Engineer: The target is a DUF493 domain-containing protein from unclassified Candidatus Margulisiibacteriota, possibly just one domain of it.

Target sequence: MNNEWINLKPNNMDIFIDSKVQYPVTFELKVIIEAIKPEQENLGLLVEIFDGLRVSYSKVSTNASKTGKYVSFSVKVTIVSKEIFDRLYEEIGKIPHVKAAI

Starting nanobody, numbered sequentially: DVQLVESGGGLVQPGGSLRLSCAASESIIENNDMAWYRQGPGEQRELVAVIKVGGIRIYADSVKGRFTISRDNAKNMVYLLMSNLRPEDTAVYYCNRLDGEPWGQGTQVTVSS

The predicted pose of the binder on its target:
């Protein structure tokens, strides 16, 4: 049974920011990518995005889905503004084979 | 063992509204990303909405603008407010931590004229 993130698509996700959210906000970002390219290549793309937007990140981990079709990257990020938040998700959506960012 | 109990489902006409509730047996709501999922007839379970620690809310495109996820940390509850319901929203709805188990029995939502 494959209940990990397989039903989400990056292009079908919208981020609604609660009026209670205050910046800087720290949370665990999960990016689900099809296991087509090497894990390190996909991680490199993510790190390039974080560095380019000056998003602080830590606690990087990865998990393969039960079937091996997907890899989930979990990263603790701190985002300093709504503008950076929106740009981060836009740039992640450009990574080939991204299934979801949540 | 955490137990999750979903409630609030029912039969509703297209365009109607329902509020689903999720009670957890342990105090887990505040410190976890929580989510609603649904499974329609003959379909795979899909993620519907997420509320993250820190208050960020994420929605599937199919429910954006119609569904609202929320939580009440004091009551250890998660909610899904569904409005403008459509027949394709018919499913069993489940709540859980974003990547968690076990699953509750869910609550049935049926949208039919």
């Amino acid at each position: 049974m494959n209940n990990e993130w397989i039903n989400l698509k990056p292009n079908n996700m919208d981020i609604f920011i609660d009026s209670k959210v205050q910046y800087p906000v720290t949370f665990e970002l999960k990016v689900i990518i099809e296991a087509i390219k090497p894990e390190q290549e996909n991680l490199g793309l993510l790190v390039e995005i974080f560095d380019g937007l000056r998003v602080s990140y830590s606690k990087v981990s990865t998990n393969a889905s039960k079937t091996g079709k997907y890899v989930s990257f979990s990263v603790k990020v701190t985002i300093v503004s709504k503008e950076i938040f929106d740009r981060l998700y836009e740039e992640i959506g450009k990574i080939p084979h991204v299934k979801a960012a949540i | 063992d955490v137990q999750l109990v979903e409630s609030g489902g029912g039969l509703v006409q297209p365009g109607g509204s329902l509020r689903l509730s999720c009670a957890a047996s342990e105090s887990i709501i505040e410190n976890n990303d929580m989510a609603w999922y649904r499974q329609g007839p003959g379909e795979q379970r899909e993620l519907v909405a997420v509320i993250k620690v820190g208050g960020i809310r994420i929605y599937a495109d199919s429910v954006k603008g119609r569904f609202t996820i929320s939580r009440d940390n004091a009551k250890n509850m998660v909610y899904l407010l569904m409005s403008n319901l459509r027949p394709e929203d018919t499913a069993v709805y489940y709540c859980n931590r974003l990547d968690g188990e076990p699953w509750g029995q869910g609550t049935q939502v049926t949208v039919s004229s």

Analyst: Every structure and binding outcome here is computed, not measured.

Engineer: Do K52M and Y59T strengthen the binder's hold?

Analyst: No, predicted binding gets far weaker. In CDR2, binder Lys52 lay against target Phe27 and Ile102 and hydrogen-bonded to Glu28's backbone, which methionine's side chain cannot do. Binder Tyr59 touched target Phe16. The variant has no reliable docking position, and either edit could be responsible.

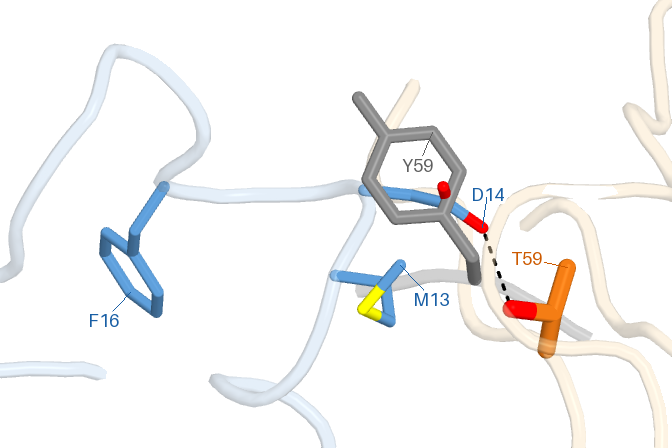
Y59T near target Met13, Asp14 and Phe16, with the old side chain gray, the new orange and target residues blue. Here and below, any dashes link polar atoms that lie close in one sampled model; the text goes by what most predictions agree on, which may be fewer bonds.

Engineer: How would you describe the impact of G54L?

Analyst: Negative, by prediction. Binder Gly54 only grazed target Val21 and Val25. Leucine rests on Val25, but binder Arg57 stops packing against target Asp18, so the bulk may disturb CDR2.

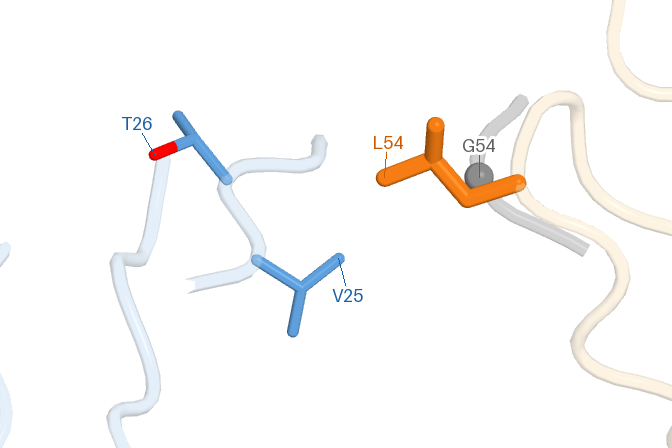
G54L beside target Val25 and Thr26.

Engineer: Verdict on I58M with D99N?

Analyst: Predicted neutral. Methionine keeps target Ile15 and Ile102 and trades Met13 for Tyr89. In CDR3, Asn99 gives up the salt bridge to target Lys30 but touches Glu4. Gains and losses may cancel.

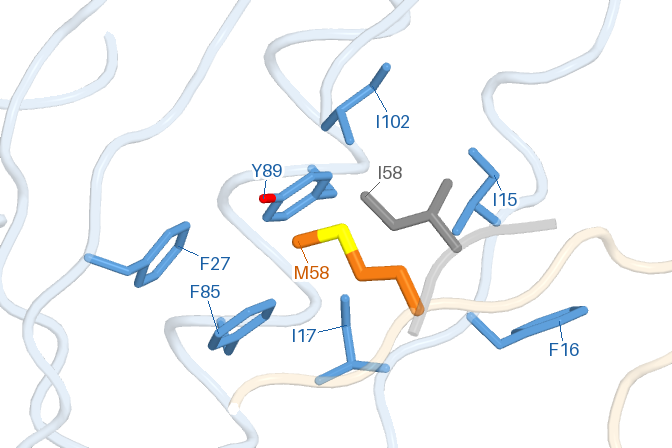
I58M among target Ile15, Phe85, Tyr89 and Ile102.

Engineer: Does I58V tighten the hold?

Analyst: No, modelled binding stays roughly where it was. The smaller valine still reaches target Met13, Ile15 and Ile102, preserving the hydrophobic contacts.

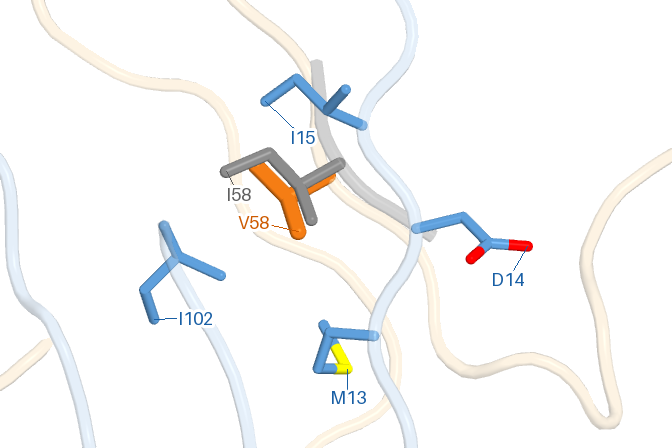
I58V near target Met13, Ile15 and Ile102.

Engineer: What is the impact of G54P with I58F?

Analyst: Positive, the prediction says, and both enter the baseline. Proline settles against target Val25 and Phe27 and may stiffen CDR2. Phenylalanine keeps isoleucine's partners and adds target Tyr89, plausibly filling that hydrophobic patch better. The credit can't be divided.

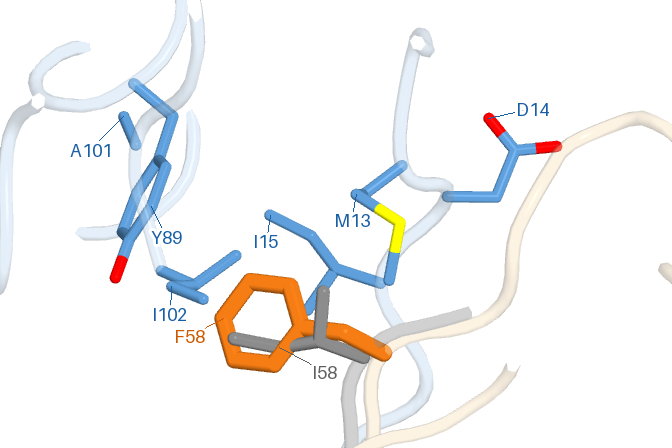
I58F among target Met13, Ile15, Tyr89 and Ile102.

Engineer: Verdict on P54Y with L98Q?

Analyst: Strongly detrimental in the model. Tyrosine exchanges target Phe27 for Thr26. In CDR3, polar glutamine keeps target Lys30 but loses leucine's contact with Ile102. Either hydrophobic loss could matter.

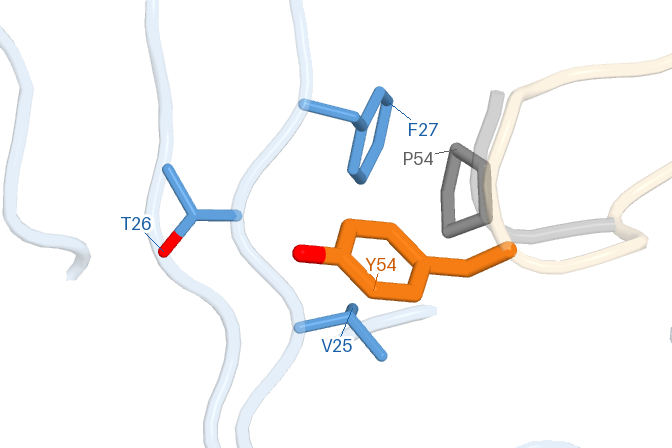
P54Y beside target Val25, Thr26 and Phe27.

Engineer: Do D33Y and R57Q strengthen binding?

Analyst: No, it's predicted to weaken. In CDR1, Tyr33 removes a like charge near target Glu28, bonds to its backbone and touches Phe27. However, binder Lys52 and Pro54 lose that ring. Gln57 keeps the backbone bond to target Phe16 but loses arginine's packing there and its Asp18 salt bridge.

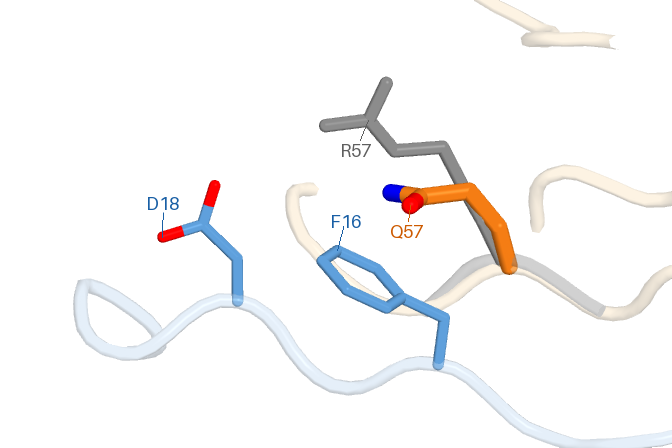
R57Q near target Phe16 and Asp18.

Engineer: How would you describe the effect of R57I with Y59W?

Analyst: Negligible, going by the prediction. Both still lean on target Phe16 and keep their backbone bonds, Ile57 to Phe16 and Trp59 to target Asp14. The Asp18 salt bridge disappears, suggesting it is dispensable.

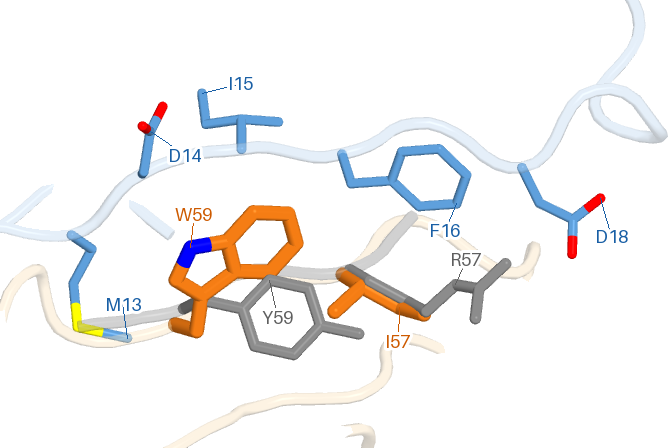
R57I and Y59W along target Asp14, Phe16 and Asp18.

Engineer: Verdict on K52Q with R57W?

Analyst: Predicted to be very detrimental, with no dependable placement on the target. Glutamine lacks the charge and reach of binder Lys52, which spanned target Phe27, Glu28 and Ile102. I suspect that loss, though tryptophan's bulk near target Phe16 could also contribute.

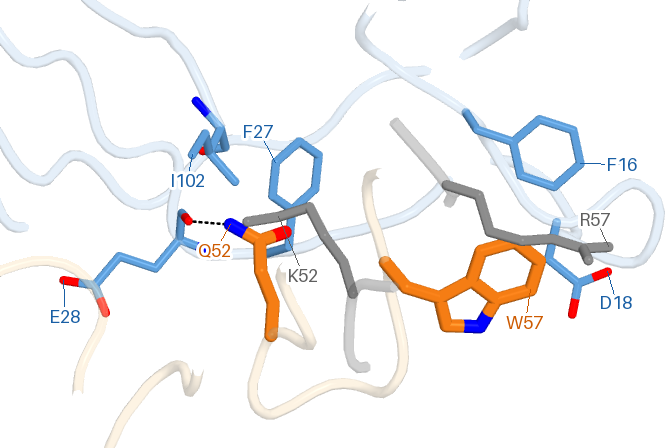
K52Q and R57W with target Phe16, Asp18, Phe27, Glu28 and Ile102.

Engineer: Does Y59N strengthen the hold?

Analyst: Yes, predicted binding strengthens, and Asn59 joins the baseline. It gives up tyrosine's contact with target Phe16 but keeps the Asp14 backbone bond. New hydrogen bonds link binder Lys52 to target Ile102's backbone, and binder Gly65's backbone to Asp14. Perhaps the smaller residue lets the binder seat better.

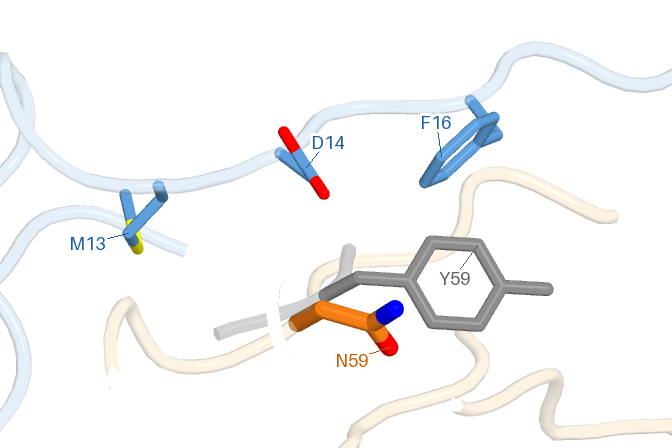
Y59N near target Met13, Asp14 and Phe16.

Engineer: What is the impact of F58I with D99W?

Analyst: Negative, as modelled. Isoleucine loses target Ile15 and Tyr89. Tryptophan spreads over target Trp5, Leu8, Ile32 and Ile102 but sacrifices the Lys30 salt bridge, while binder Leu98 loses Ile102. The broader contact apparently doesn't compensate.

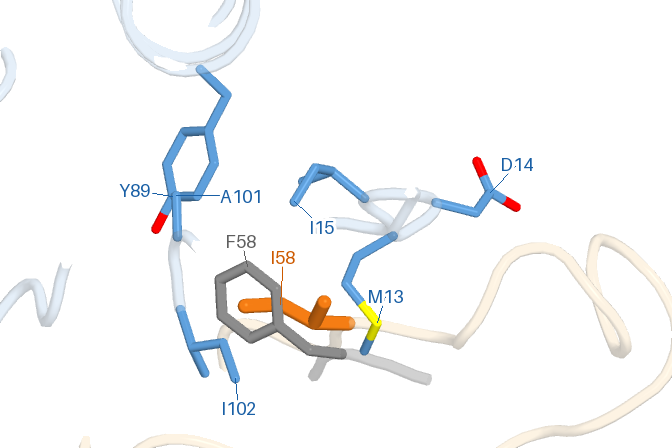
F58I among target Met13, Ile15, Tyr89 and Ile102.

Engineer: Verdict on G55R with L98P?

Analyst: Heavily detrimental, by prediction. Binder Gly55 made a backbone bond with target Asp18, whereas arginine finds no lasting partner. Pro98 loses target Trp5, the binder shifts, and its Pro54 leaves target Val25 and Phe27. Either edit could distort its loop.

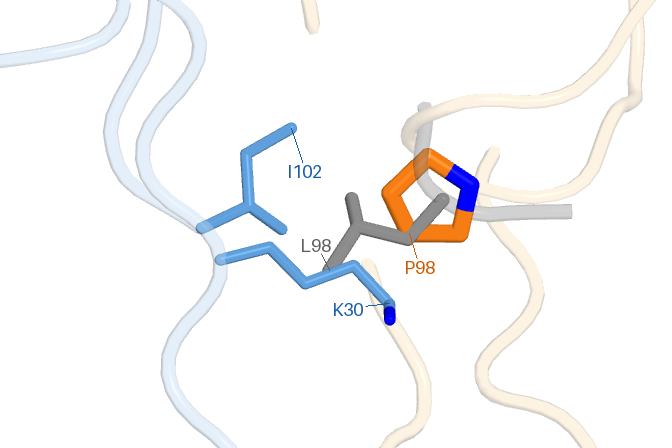
L98P near target Lys30 and Ile102, with the old binder overlaid on the new pose.

Engineer: Do D33R and N59T improve the grip?

Analyst: No, computed binding gets much weaker. Arg33 forms a salt bridge with target Glu28, and Thr59 keeps the Asp14 backbone bond. Yet the binder moves, taking its Pro54 and Ile56 off target Phe27, which may outweigh the favorable charge pair.

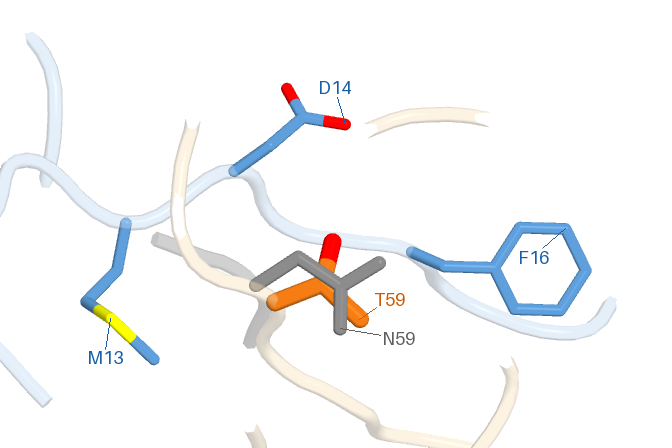
N59T near target Met13, Asp14 and Phe16.

Engineer: How would you describe the impact of V50F with R57N?

Analyst: Strongly negative in the prediction. Binder Val50 only brushed target Ile102. Phenylalanine presses on it and Ile15, possibly crowding binder Phe58, which loses Ile102. Asn57's backbone bonds to target Asp18 instead of Phe16, suggesting disrupted strand pairing.

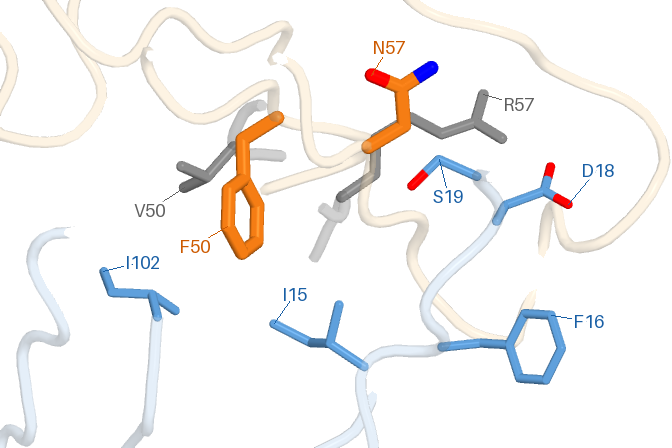
V50F and R57N with target Ile15, Phe16, Asp18 and Ile102.

Engineer: Verdict on P54A with I56F?

Analyst: Predicted detrimental. Alanine merely skims target Val25 and Phe27, where proline sat firmly. Phe56 keeps target Phe27 and Phe85 and adds Ile17, Val21 and Val25. Losing proline's fit may cost more than that gains, or the ring may be too large.

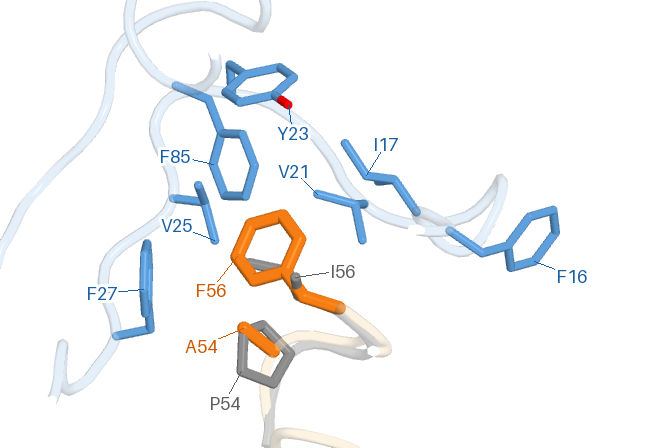
P54A and I56F among target Ile17, Val21, Val25, Phe27 and Phe85.

Engineer: Does F58L strengthen binding?

Analyst: No, it's expected to weaken. Leucine holds target Met13, Ile15 and Ile102 but misses Tyr89, and binder Gly65 loses its bond to target Asp14. This lone edit supports phenylalanine here. Since methionine also reached Tyr89 in a neutral pair, the ring's shape may matter too.

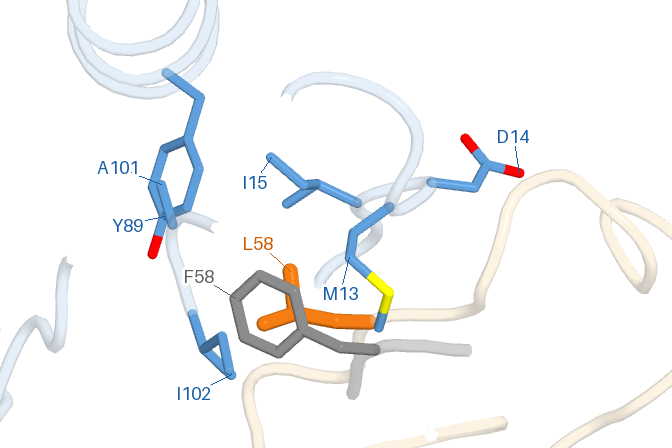
F58L among target Met13, Ile15, Tyr89 and Ile102.

Engineer: What is the effect of D33T with N59Y?

Analyst: Negative, according to the model. Threonine removes the like charge near target Glu28 but makes no stable contact, and tyrosine regains target Phe16. The contacts don't explain the decline, though it fits the earlier preference for Asn59.

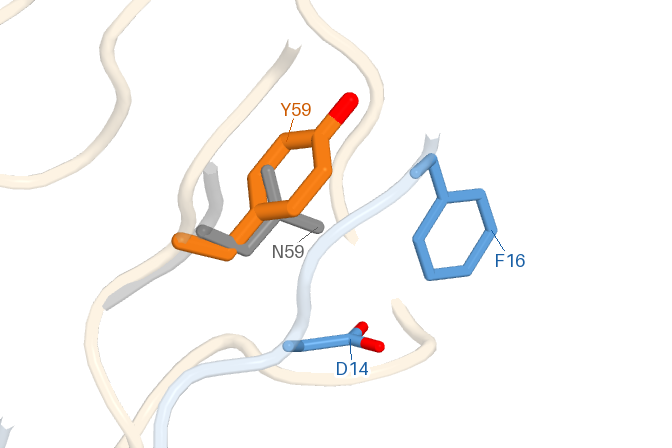
N59Y beside target Asp14 and Phe16.

Engineer: Verdict on P54Y with L98Q, now with Asn59 present?

Analyst: Again predicted to be strongly detrimental. Tyrosine trades target Phe27 for Thr26. Glutamine retains target Ile102 this time but loses Trp5, and binder Lys52 lets go of Ile102. Both edits plausibly loosen the hydrophobic fit.

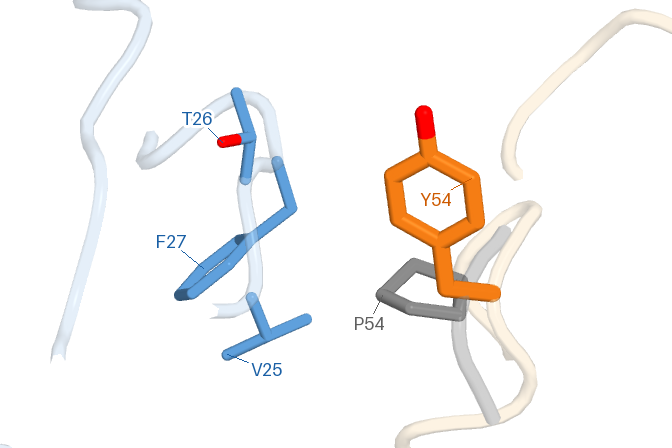
P54Y next to target Val25, Thr26 and Phe27.

Engineer: Do K52S and L98N strengthen the hold?

Analyst: No, predicted binding falls sharply. Serine, probably too short, keeps none of lysine's contacts with target Phe27, Glu28 or Ile102. Asn98 retains only target Trp5. The binder repositions, and its Asp99 loses the salt bridge to target Lys30.

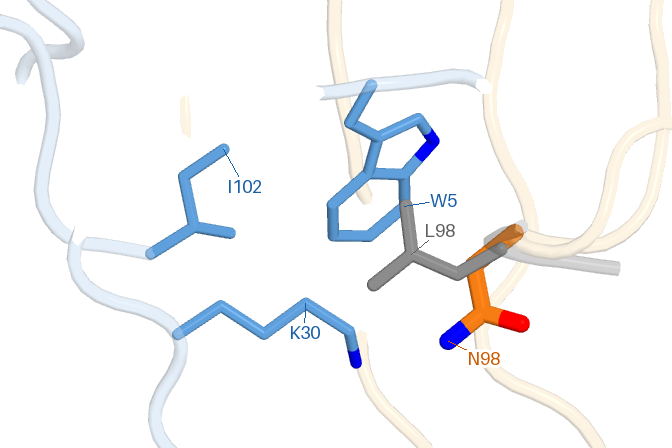
L98N near target Trp5, Lys30 and Ile102.

Engineer: Which design comes out best overall?

Analyst: The baseline carrying G54P, I58F and Y59N. It is predicted to bind far better than the start, with moderate confidence in the interface.

Its sequence: DVQLVESGGGLVQPGGSLRLSCAASESIIENNDMAWYRQGPGEQRELVAVIKVPGIRFNADSVKGRFTISRDNAKNMVYLLMSNLRPEDTAVYYCNRLDGEPWGQGTQVTVSS

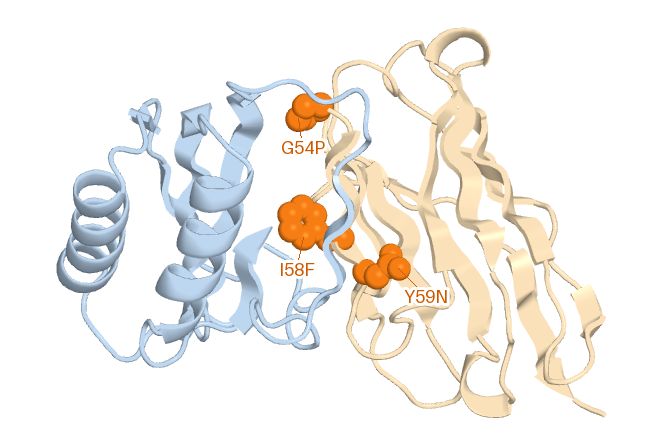
The final complex, with the target pale blue, the binder pale orange and side chains that differ from the start as orange spheres.

Engineer: What does this target want from a binder?

Analyst: The predictions favor a CDR2 whose backbone pairs with target Asp14, Phe16 and Asp18 through binder Asn59, Arg57 and Gly55. Asparagine beats tyrosine at 59, while 57 appears to tolerate isoleucine. They favor phenylalanine at binder position 58 against target Met13, Ile15, Tyr89 and Ile102, with compact, nonpolar Pro54 and Ile56 on target Phe27. Binder Lys52 supplies a long side chain that bonds to the backbones of target Glu28 and Ile102. In CDR3, hydrophobic Leu98 covers target Trp5, Lys30 and Ile102, with Asp99 bridging to Lys30.

The models disfavor replacing binder Lys52 or Leu98, adding bulk at 50, 54 or 55, and editing Asp33 just to relieve its like charge. Most of those warnings come from paired edits, so individual blame is uncertain. Extra contacts generally aren't favored when they displace existing packing on target Phe27 or Ile102.